# Reshaping a nanobody against a PilZ domain protein

Our target was a PilZ domain-containing protein from Desulfonema magnum, possibly just one domain of it. The site was a largely hydrophobic stretch of strands and the loop joining them.

Target sequence: MKPERRNQPRFLTSDNAFIAMGIRMPKIGKIKDISLNGLAFEYLVNCPTDKADREDSHEKFSQANLFLVGGEFSLTDIPCIMVYDIIKYIFTQSLIVKKQCGVRFGELGEDQAKELGLFLAYHTTGSEV

Starting nanobody: QVQLVESGGGSVQAGGSLRLSCAASGSISSLKVLAWFRQAPGKGREGVAVILDRTFYNDAVKGRFTISQDNAKNTLYLQMNSLKPEDTAMYYCAALKDEDIDIVPFVNGDFDYWGQGTQVTVSS

Here is the predicted structure of the unmutated complex.
């Protein structure tokens, strides 16, 4: 019996797994770990003058596309919510900022859920976070 | 050897303001990176604001907090406006001396110097 929605295990992904989150100004970056409920990814931001341009970063409901660079897998239009968006570190010479974004999936369609299951089976390293 | 001492913490209602100060025993102008971190109970330390060639802010505080330094007074400041209950944490002053660092961490950072912290409590 599975009486409750306990945390799903999170697994490290392959190095070529990427996400594009958002529609107008997508955050594009490398997926770090993923579960049936969501993922975390890292992305780069140039020069943080985004005080006036943070409208897309405040969008609560969005869509995401998952894909492999150099591969054939893609999973599109995943409904999602950004849970957090934090600075991990700053590169001192370029002043580029690396951020980590946590994402929770919304209601998946049957095909989306199937494709996500295939991604977890074939495109993770098998190492649990 | 540099010692850092925070002051200015306290209790305030949501919407209020506080100004934190960090006094340094050594020259603050010789330090390459100056920062404020915070830690809520049971959580890791997270960066709030960093001075490098320019300032960087945690998105949660951007527009509300301002980091600054006064080299003549040898002091680092954090002006905190429009405070929210989620800003409740122990606030730490931190510094990196070594210019050879390629990256400055903003999460669970390992800085060269740390103050002992000053508590900020924001009530609803």
């Amino acid at each position: 019996m599975k009486p409750e929605r306990r945390n799903q295990p999170r697994f490290l992904t392959s190095d070529n797994a990427f996400i594009a989150m958002g529609i107008r100004m997508p955050k594009i970056g490398k997926i770090k770990d993923i579960s049936l409920n969501g993922l975390a990814f890292e992305y780069l931001v140039n020069c943080p003058t985004d005080k006036a341009d943070r409208e897309d970063s405040h969008e609560k409901f969005s869509q995401a596309n998952l894909f492999l660079v150099g591969g054939e897998f893609s999973l599109t239009d995943i409904p999602c919510i950004m849970v957090y968006d934090i600075i991990k570190y700053i590169f001192t010479q370029s002043l580029i900022v690396k951020k980590q974004c946590g994402v929770r999936f919304g209601e998946l369609g049957e095909d989306q859920a199937k494709e996500l299951g295939l991604f977890l089976a074939y495109h993770t390293t098998g190492s649990e976070v | 050897q540099v010692q850092l001492v925070e002051s200015g913490g306290g209790s305030v209602q949501a919407g209020g303001s506080l100004r934190l100060s960090c006094a340094a025993s050594g020259s603050i102008s010789s330090l390459k990176v100056l920062a404020w971190f915070r830690q809520a109970p049971g959580k890791g330390r997270e960066g709030v604001a960093v001075i490098l060639d320019r300032t960087f802010y945690n998105d949660a505080v951007k527009g509300r907090f301002t980091i600054s330094q006064d080299n003549a007074k040898n002091t680092l400041y954090l002006q905190m406006n429009s405070l929210k209950p989620e800003d409740t944490a122990m606030y730490y002053c931190a510094a990196l001396k070594d210019e050879d660092i390629d990256i400055v961490p903003f999460v669970n950072g390992d800085f060269d110097y740390w103050g002992q912290g000053t508590q900020v409590t924001v009530s609803s």

Numbering runs sequentially along each chain, with no antibody scheme. All structures and binding effects here came from prediction, not from laboratory measurement.

At the start, the nanobody's CDR3 made backbone hydrogen bonds with target Lys88, Ile90 and Thr92, while its CDR2 covered target Ile90, Leu95 and Val97. Each candidate was made from the best design so far, the parent. Swapped residues always belonged to the nanobody, and the residues they touched to the target.

## L52F

Let's begin in CDR2, where Leu52, resting against Thr92 and Leu95, became phenylalanine. Predicted binding was about the same, so the parent stayed. The ring also reached Ile90, but binder Val50 lost its contact there, perhaps an even trade.

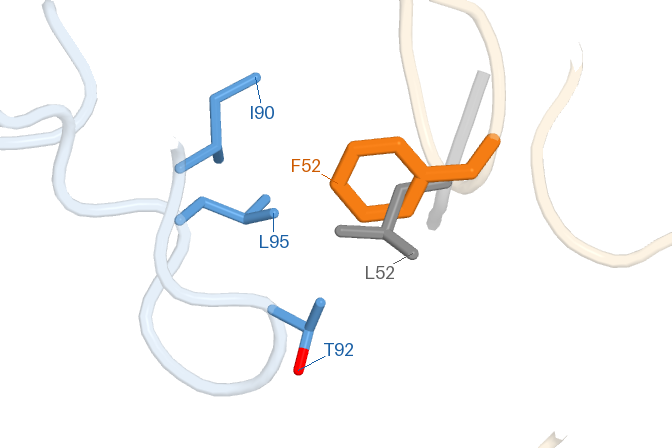
L52F beside target Ile90, Thr92 and Leu95, with the old side chain gray, the new one orange and target residues blue. Dashes in these pictures mark polar contacts in a single prediction; the text counts only contacts that most of the models share.

## D53R

Next door, Asp53 only grazed Leu95. With arginine there, the candidate scored above the parent and replaced it. Arg53 lay against Leu95 and hydrogen-bonded to the backbone of Thr92 and Gln93. Its long side chain probably brought the loop hydrogen-bond donors that aspartate lacked.

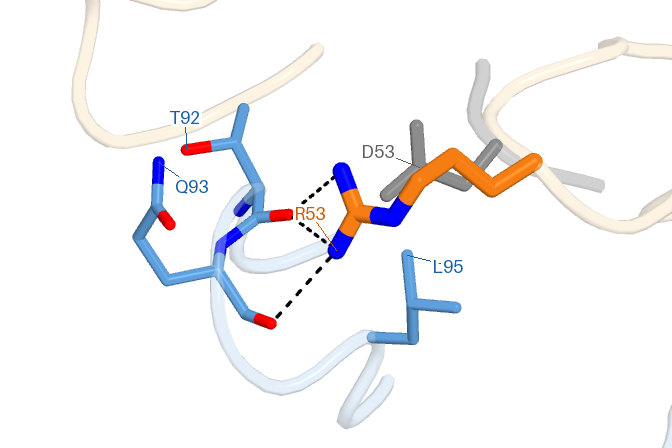
D53R with target Thr92, Gln93 and Leu95.

## F56Y + I101V + I103V + V107L

Before these swaps, Phe56 covered Ile90, Leu95 and Val97. In CDR3, Ile101's backbone bonded to Thr92, Ile103 leaned on Tyr89 and Phe91, and Val107 brushed Ile86 through Lys88.

The combination underperformed in silico. Leu107 gained packing and a backbone bond with Lys88, and both new valines preserved the old contacts, but Tyr56 and binder Leu52 lost Leu95. Uncovering that leucine may have outweighed the gains.

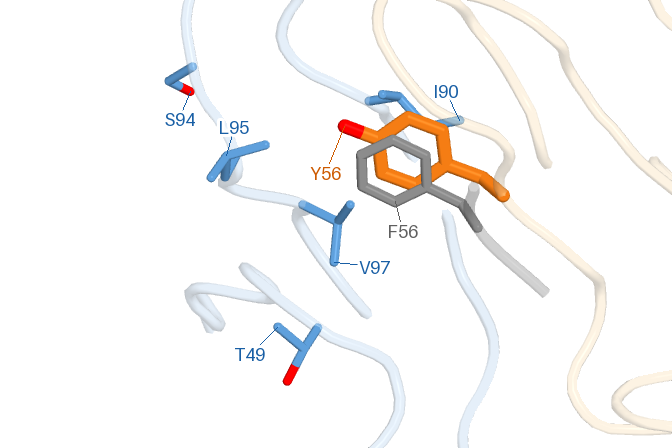
F56Y among target Ile90, Leu95 and Val97.

## D100N

Asp100 in CDR3, which had no lasting target contact, became asparagine. The swap was predicted to be harmless, though it was not kept. Asn100 found no partner either, suggesting that this charge mattered little.

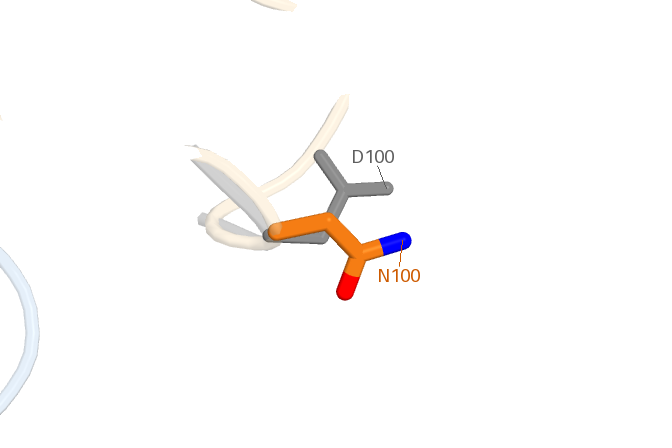
D100N, with no target residue near enough to draw.

## D59N + I103W + V104I + F106V

Asp59 in CDR2 formed a salt bridge with Lys99, close to the like-charged Asp85. Ile103 touched Tyr89 and Phe91, Val104 paired backbones with Ile90, and Phe106 covered Ile87 and Ile90 while pairing backbones with Lys88.

With all four swapped, predicted binding was far weaker. No reliable pose emerged, so contacts could not explain the loss.

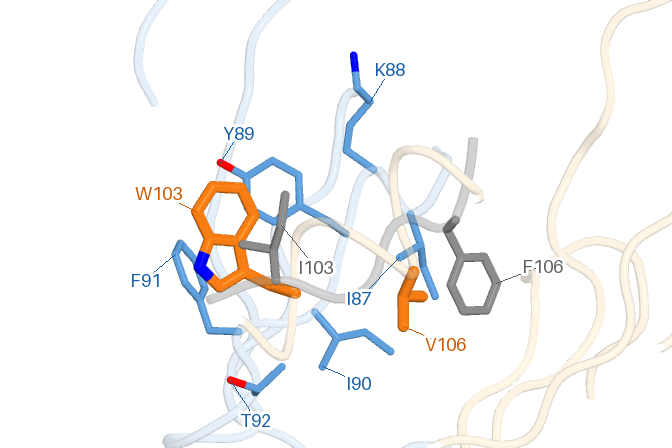
I103W + F106V laid onto the parent's pose, beside target Ile87 through Thr92.

## F56L + D59N + E99K + F106I

Here the Phe56 and Phe106 rings, both against Ile90, became aliphatic. Asp59, the partner of Lys99, was neutralized, and Glu99 in CDR3, without a steady partner, reversed its charge.

This candidate scored far below the parent and could not be placed with confidence. Losing both rings was a plausible cause, though no swap was isolated.

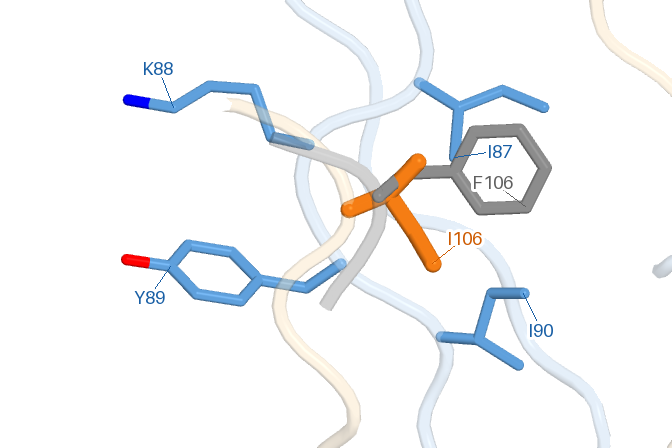
F106I with target Ile87 through Ile90.

## R53I + D59Y + F106M + V107A

These swaps replaced Arg53 at the Thr92 loop, Asp59 opposite Lys99, Phe106 over Ile87 and Ile90, and Val107 near Lys88. Together they were predicted to be harmful.

The arginine's hydrogen bonds and the salt bridge disappeared, and Met106 missed Ile90. New contacts, including Tyr59 with His58 and Met82 and Ala107 with Lys88, apparently did not compensate.

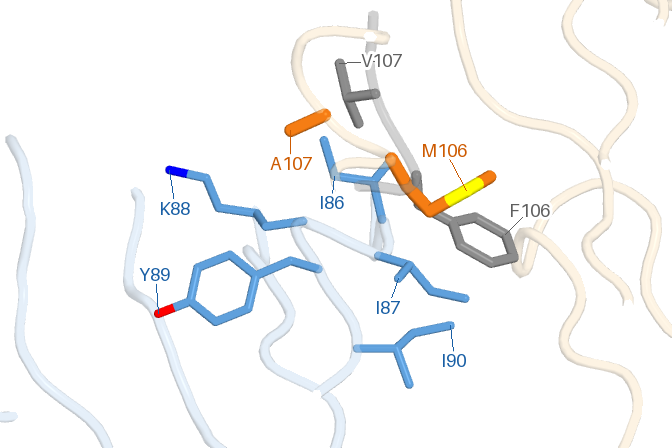
F106M + V107A along target Ile86 through Ile90.

## I103V

Now consider Ile103 alone, shortened by one carbon where it met Tyr89 and Phe91. The candidate scored about level with the parent, which stayed. Valine still reached both rings, so the extra carbon seemed dispensable.

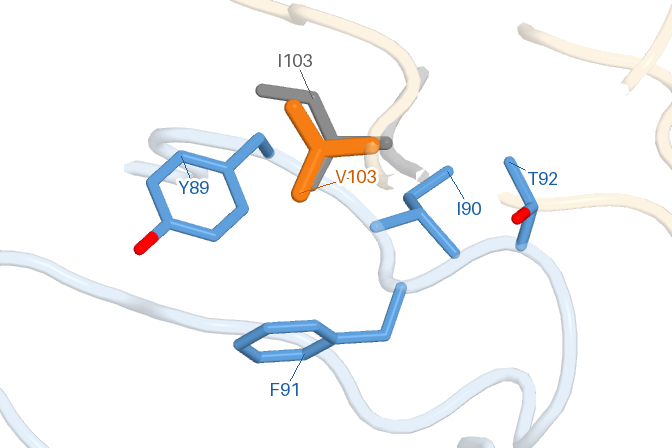
I103V beside target Tyr89 through Thr92.

## L52F + R53G + F56M + Y57F

Back in CDR2, Leu52, Arg53 and Phe56 all touched Leu95, while Tyr57 skimmed Ile87. Swapping the four made predicted binding much weaker.

Gly53 had no steady contact, and although Phe52 and Met56 reached Ile90, neither held Leu95. Losing that packing along with the arginine's hydrogen bonds probably contributed.

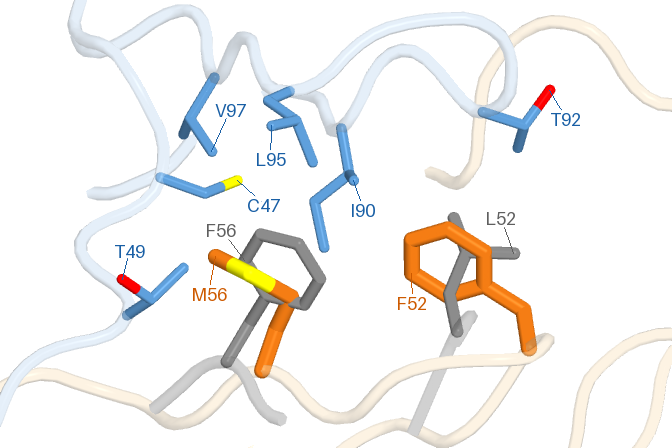
L52F + F56M with target Cys47, Ile90, Thr92, Leu95 and Val97.

## F56V

What about valine in place of Phe56, the ring spanning Ile90, Leu95 and Val97? This candidate scored below the parent. Val56 retained only Ile90, suggesting that the position needed reach as well as hydrophobicity.

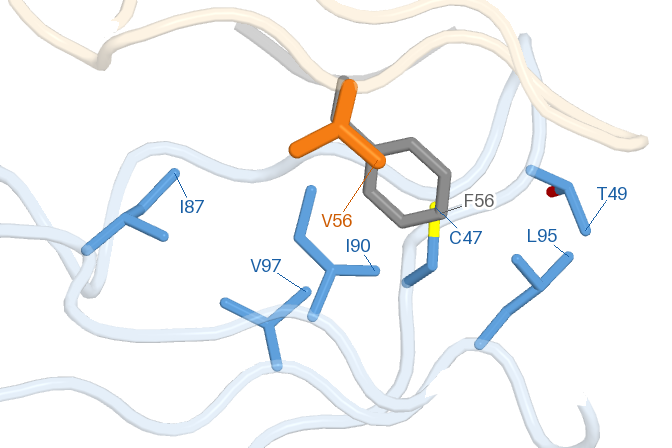
F56V facing target Ile90, Leu95 and Val97.

## I101S + D102E + D110E + F111Y

In CDR3, Ile101 and Asp102 held Thr92 through their backbones, while Asp110 and Phe111 made no stable target contact. With these four swaps, the candidate outperformed the parent in silico and became the new one.

Ser101 and Glu102 kept the same bonds, and Glu110 and Tyr111 stayed off the interface. Elsewhere, binder Leu52 gained Ile90 and binder Glu99 gained Thr92. The loops may have settled more snugly, but no single swap could be credited.

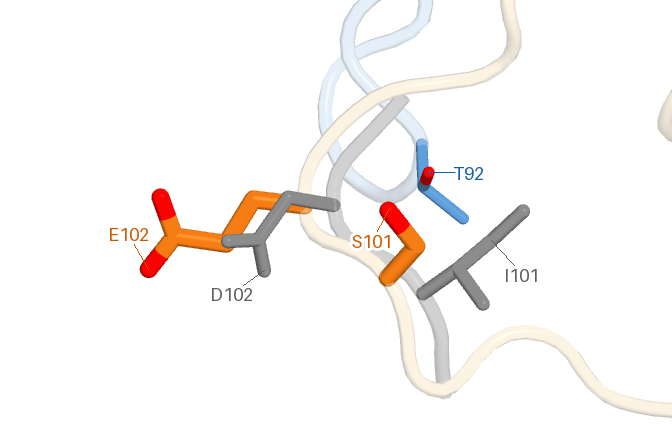
I101S + D102E around target Thr92.

## V104R

Val104, whose backbone paired with Ile90, became arginine. Predicted binding was weaker. Arg104 lay against Tyr89, but the backbone bond was gone, as was the salt bridge from binder Asp59, and binder Lys62 now sat near target Lys99. The long, charged side chain seemed to have shifted the pose.

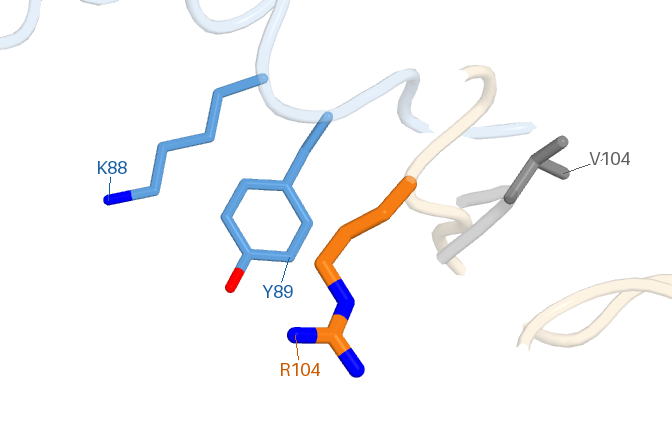
V104R near target Lys88 and Tyr89, with the parent laid onto the new pose.

## F106G

Next, Phe106, lying over Ile87 and Ile90, became glycine. The candidate fell far below the parent in silico. Its backbone bond with Lys88 survived, but the packing vanished, implying that the side chain supplied much of this position's value.

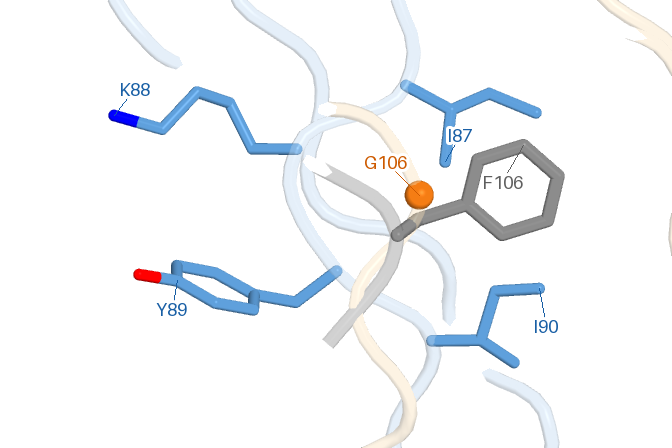
F106G beside target Ile87 through Ile90.

## L52R + R54Y + F56W + Y57H

In this parent, Leu52 and Phe56 shared Ile90 and Leu95, Arg54 touched Cys47, Pro48 and Leu95, and Tyr57 grazed Ile87. Replacing all four was predicted to be very harmful.

No trustworthy pose was found. Added charge and bulk may have suited the hydrophobic patch poorly.

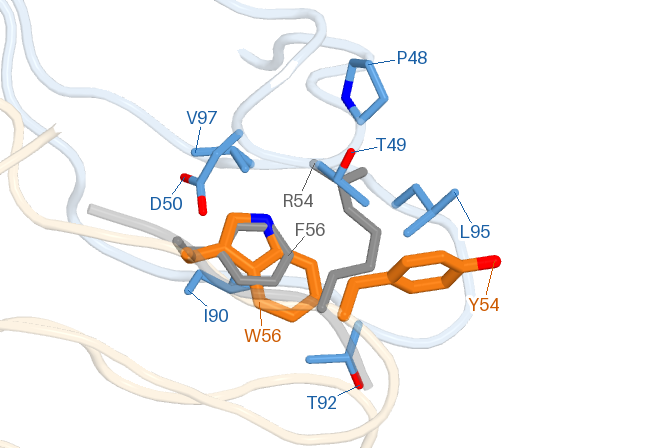
R54Y + F56W near target Pro48, Ile90, Leu95 and Val97.

## F106N

We return to Phe106 on Ile87 and Ile90, this time swapped for asparagine. Predicted binding was far weaker, and the pose was uncertain. A small polar amide presumably could not replace a ring against these isoleucines, consistent with the glycine result.

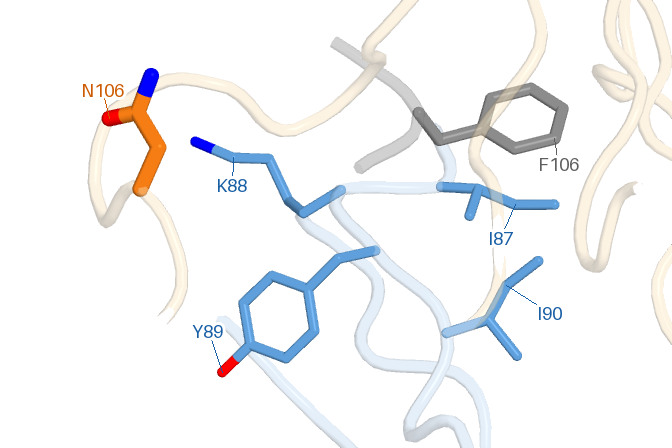
F106N laid onto the parent's pose, with target Ile87 through Ile90.

## L52I + Y57D + I103L + F106L

Before these swaps, Leu52 touched Ile90, Thr92 and Leu95, and Tyr57 skimmed Ile87. Ile103 met Tyr89 and Phe91, and Phe106 covered Ile87 and Ile90.

The candidate greatly underperformed in silico, leaving no dependable pose to inspect. Losing the ring at 106 fitted the earlier pattern, but the other swaps could also have contributed.

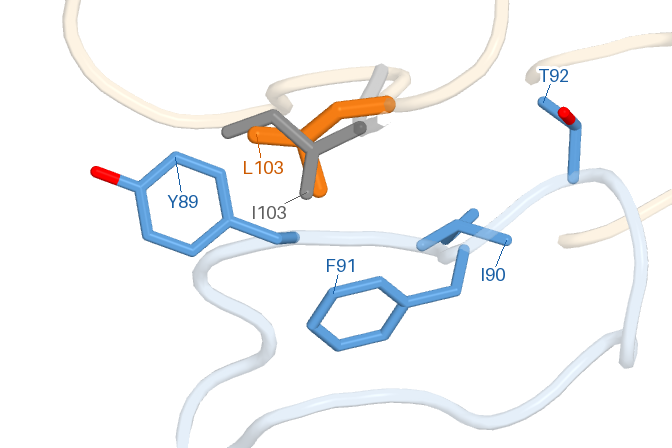
I103L beside target Tyr89 through Thr92.

## What this target wants from a binder

The best design carried D53R + I101S + D102E + D110E + F111Y. Its predicted binding was far stronger than the starting nanobody's, with moderate confidence in the modelled interface.

Final nanobody: QVQLVESGGGSVQAGGSLRLSCAASGSISSLKVLAWFRQAPGKGREGVAVILRRTFYNDAVKGRFTISQDNAKNTLYLQMNSLKPEDTAMYYCAALKDEDSEIVPFVNGEYDYWGQGTQVTVSS

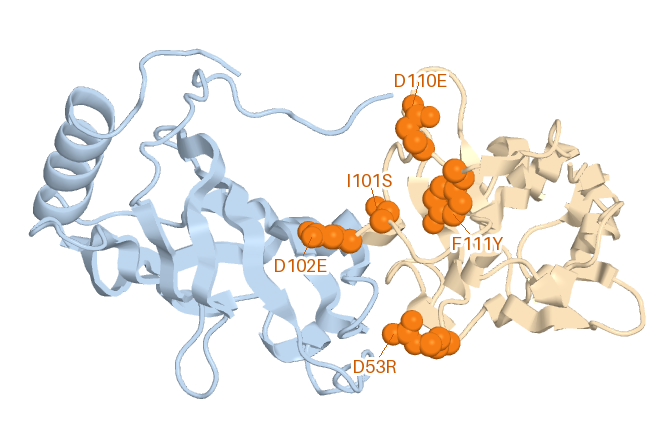
The final complex, with the target pale blue, the binder pale orange and side chains changed from the start as orange spheres.

So what should you take away? The predictions favored a CDR3 whose backbone at 102, 104 and 106 paired with target Thr92, Ile90 and Lys88. They favored large hydrophobic side chains around that pairing, above all binder Phe106 over Ile87 and Ile90, and also binder Phe56 across Ile90, Leu95 and Val97. Arginine was preferred at binder position 53, where it reached the target loop's backbone. Binder Asp59 kept its salt bridge with Lys99, but was never tested alone.

The predictions tolerated leucine or phenylalanine at binder position 52, isoleucine or valine at 103, and a neutral amide at 100. They argued against a small or polar residue at 106, shrinking 56, arginine at 104, and combinations that pulled CDR2 off target Leu95.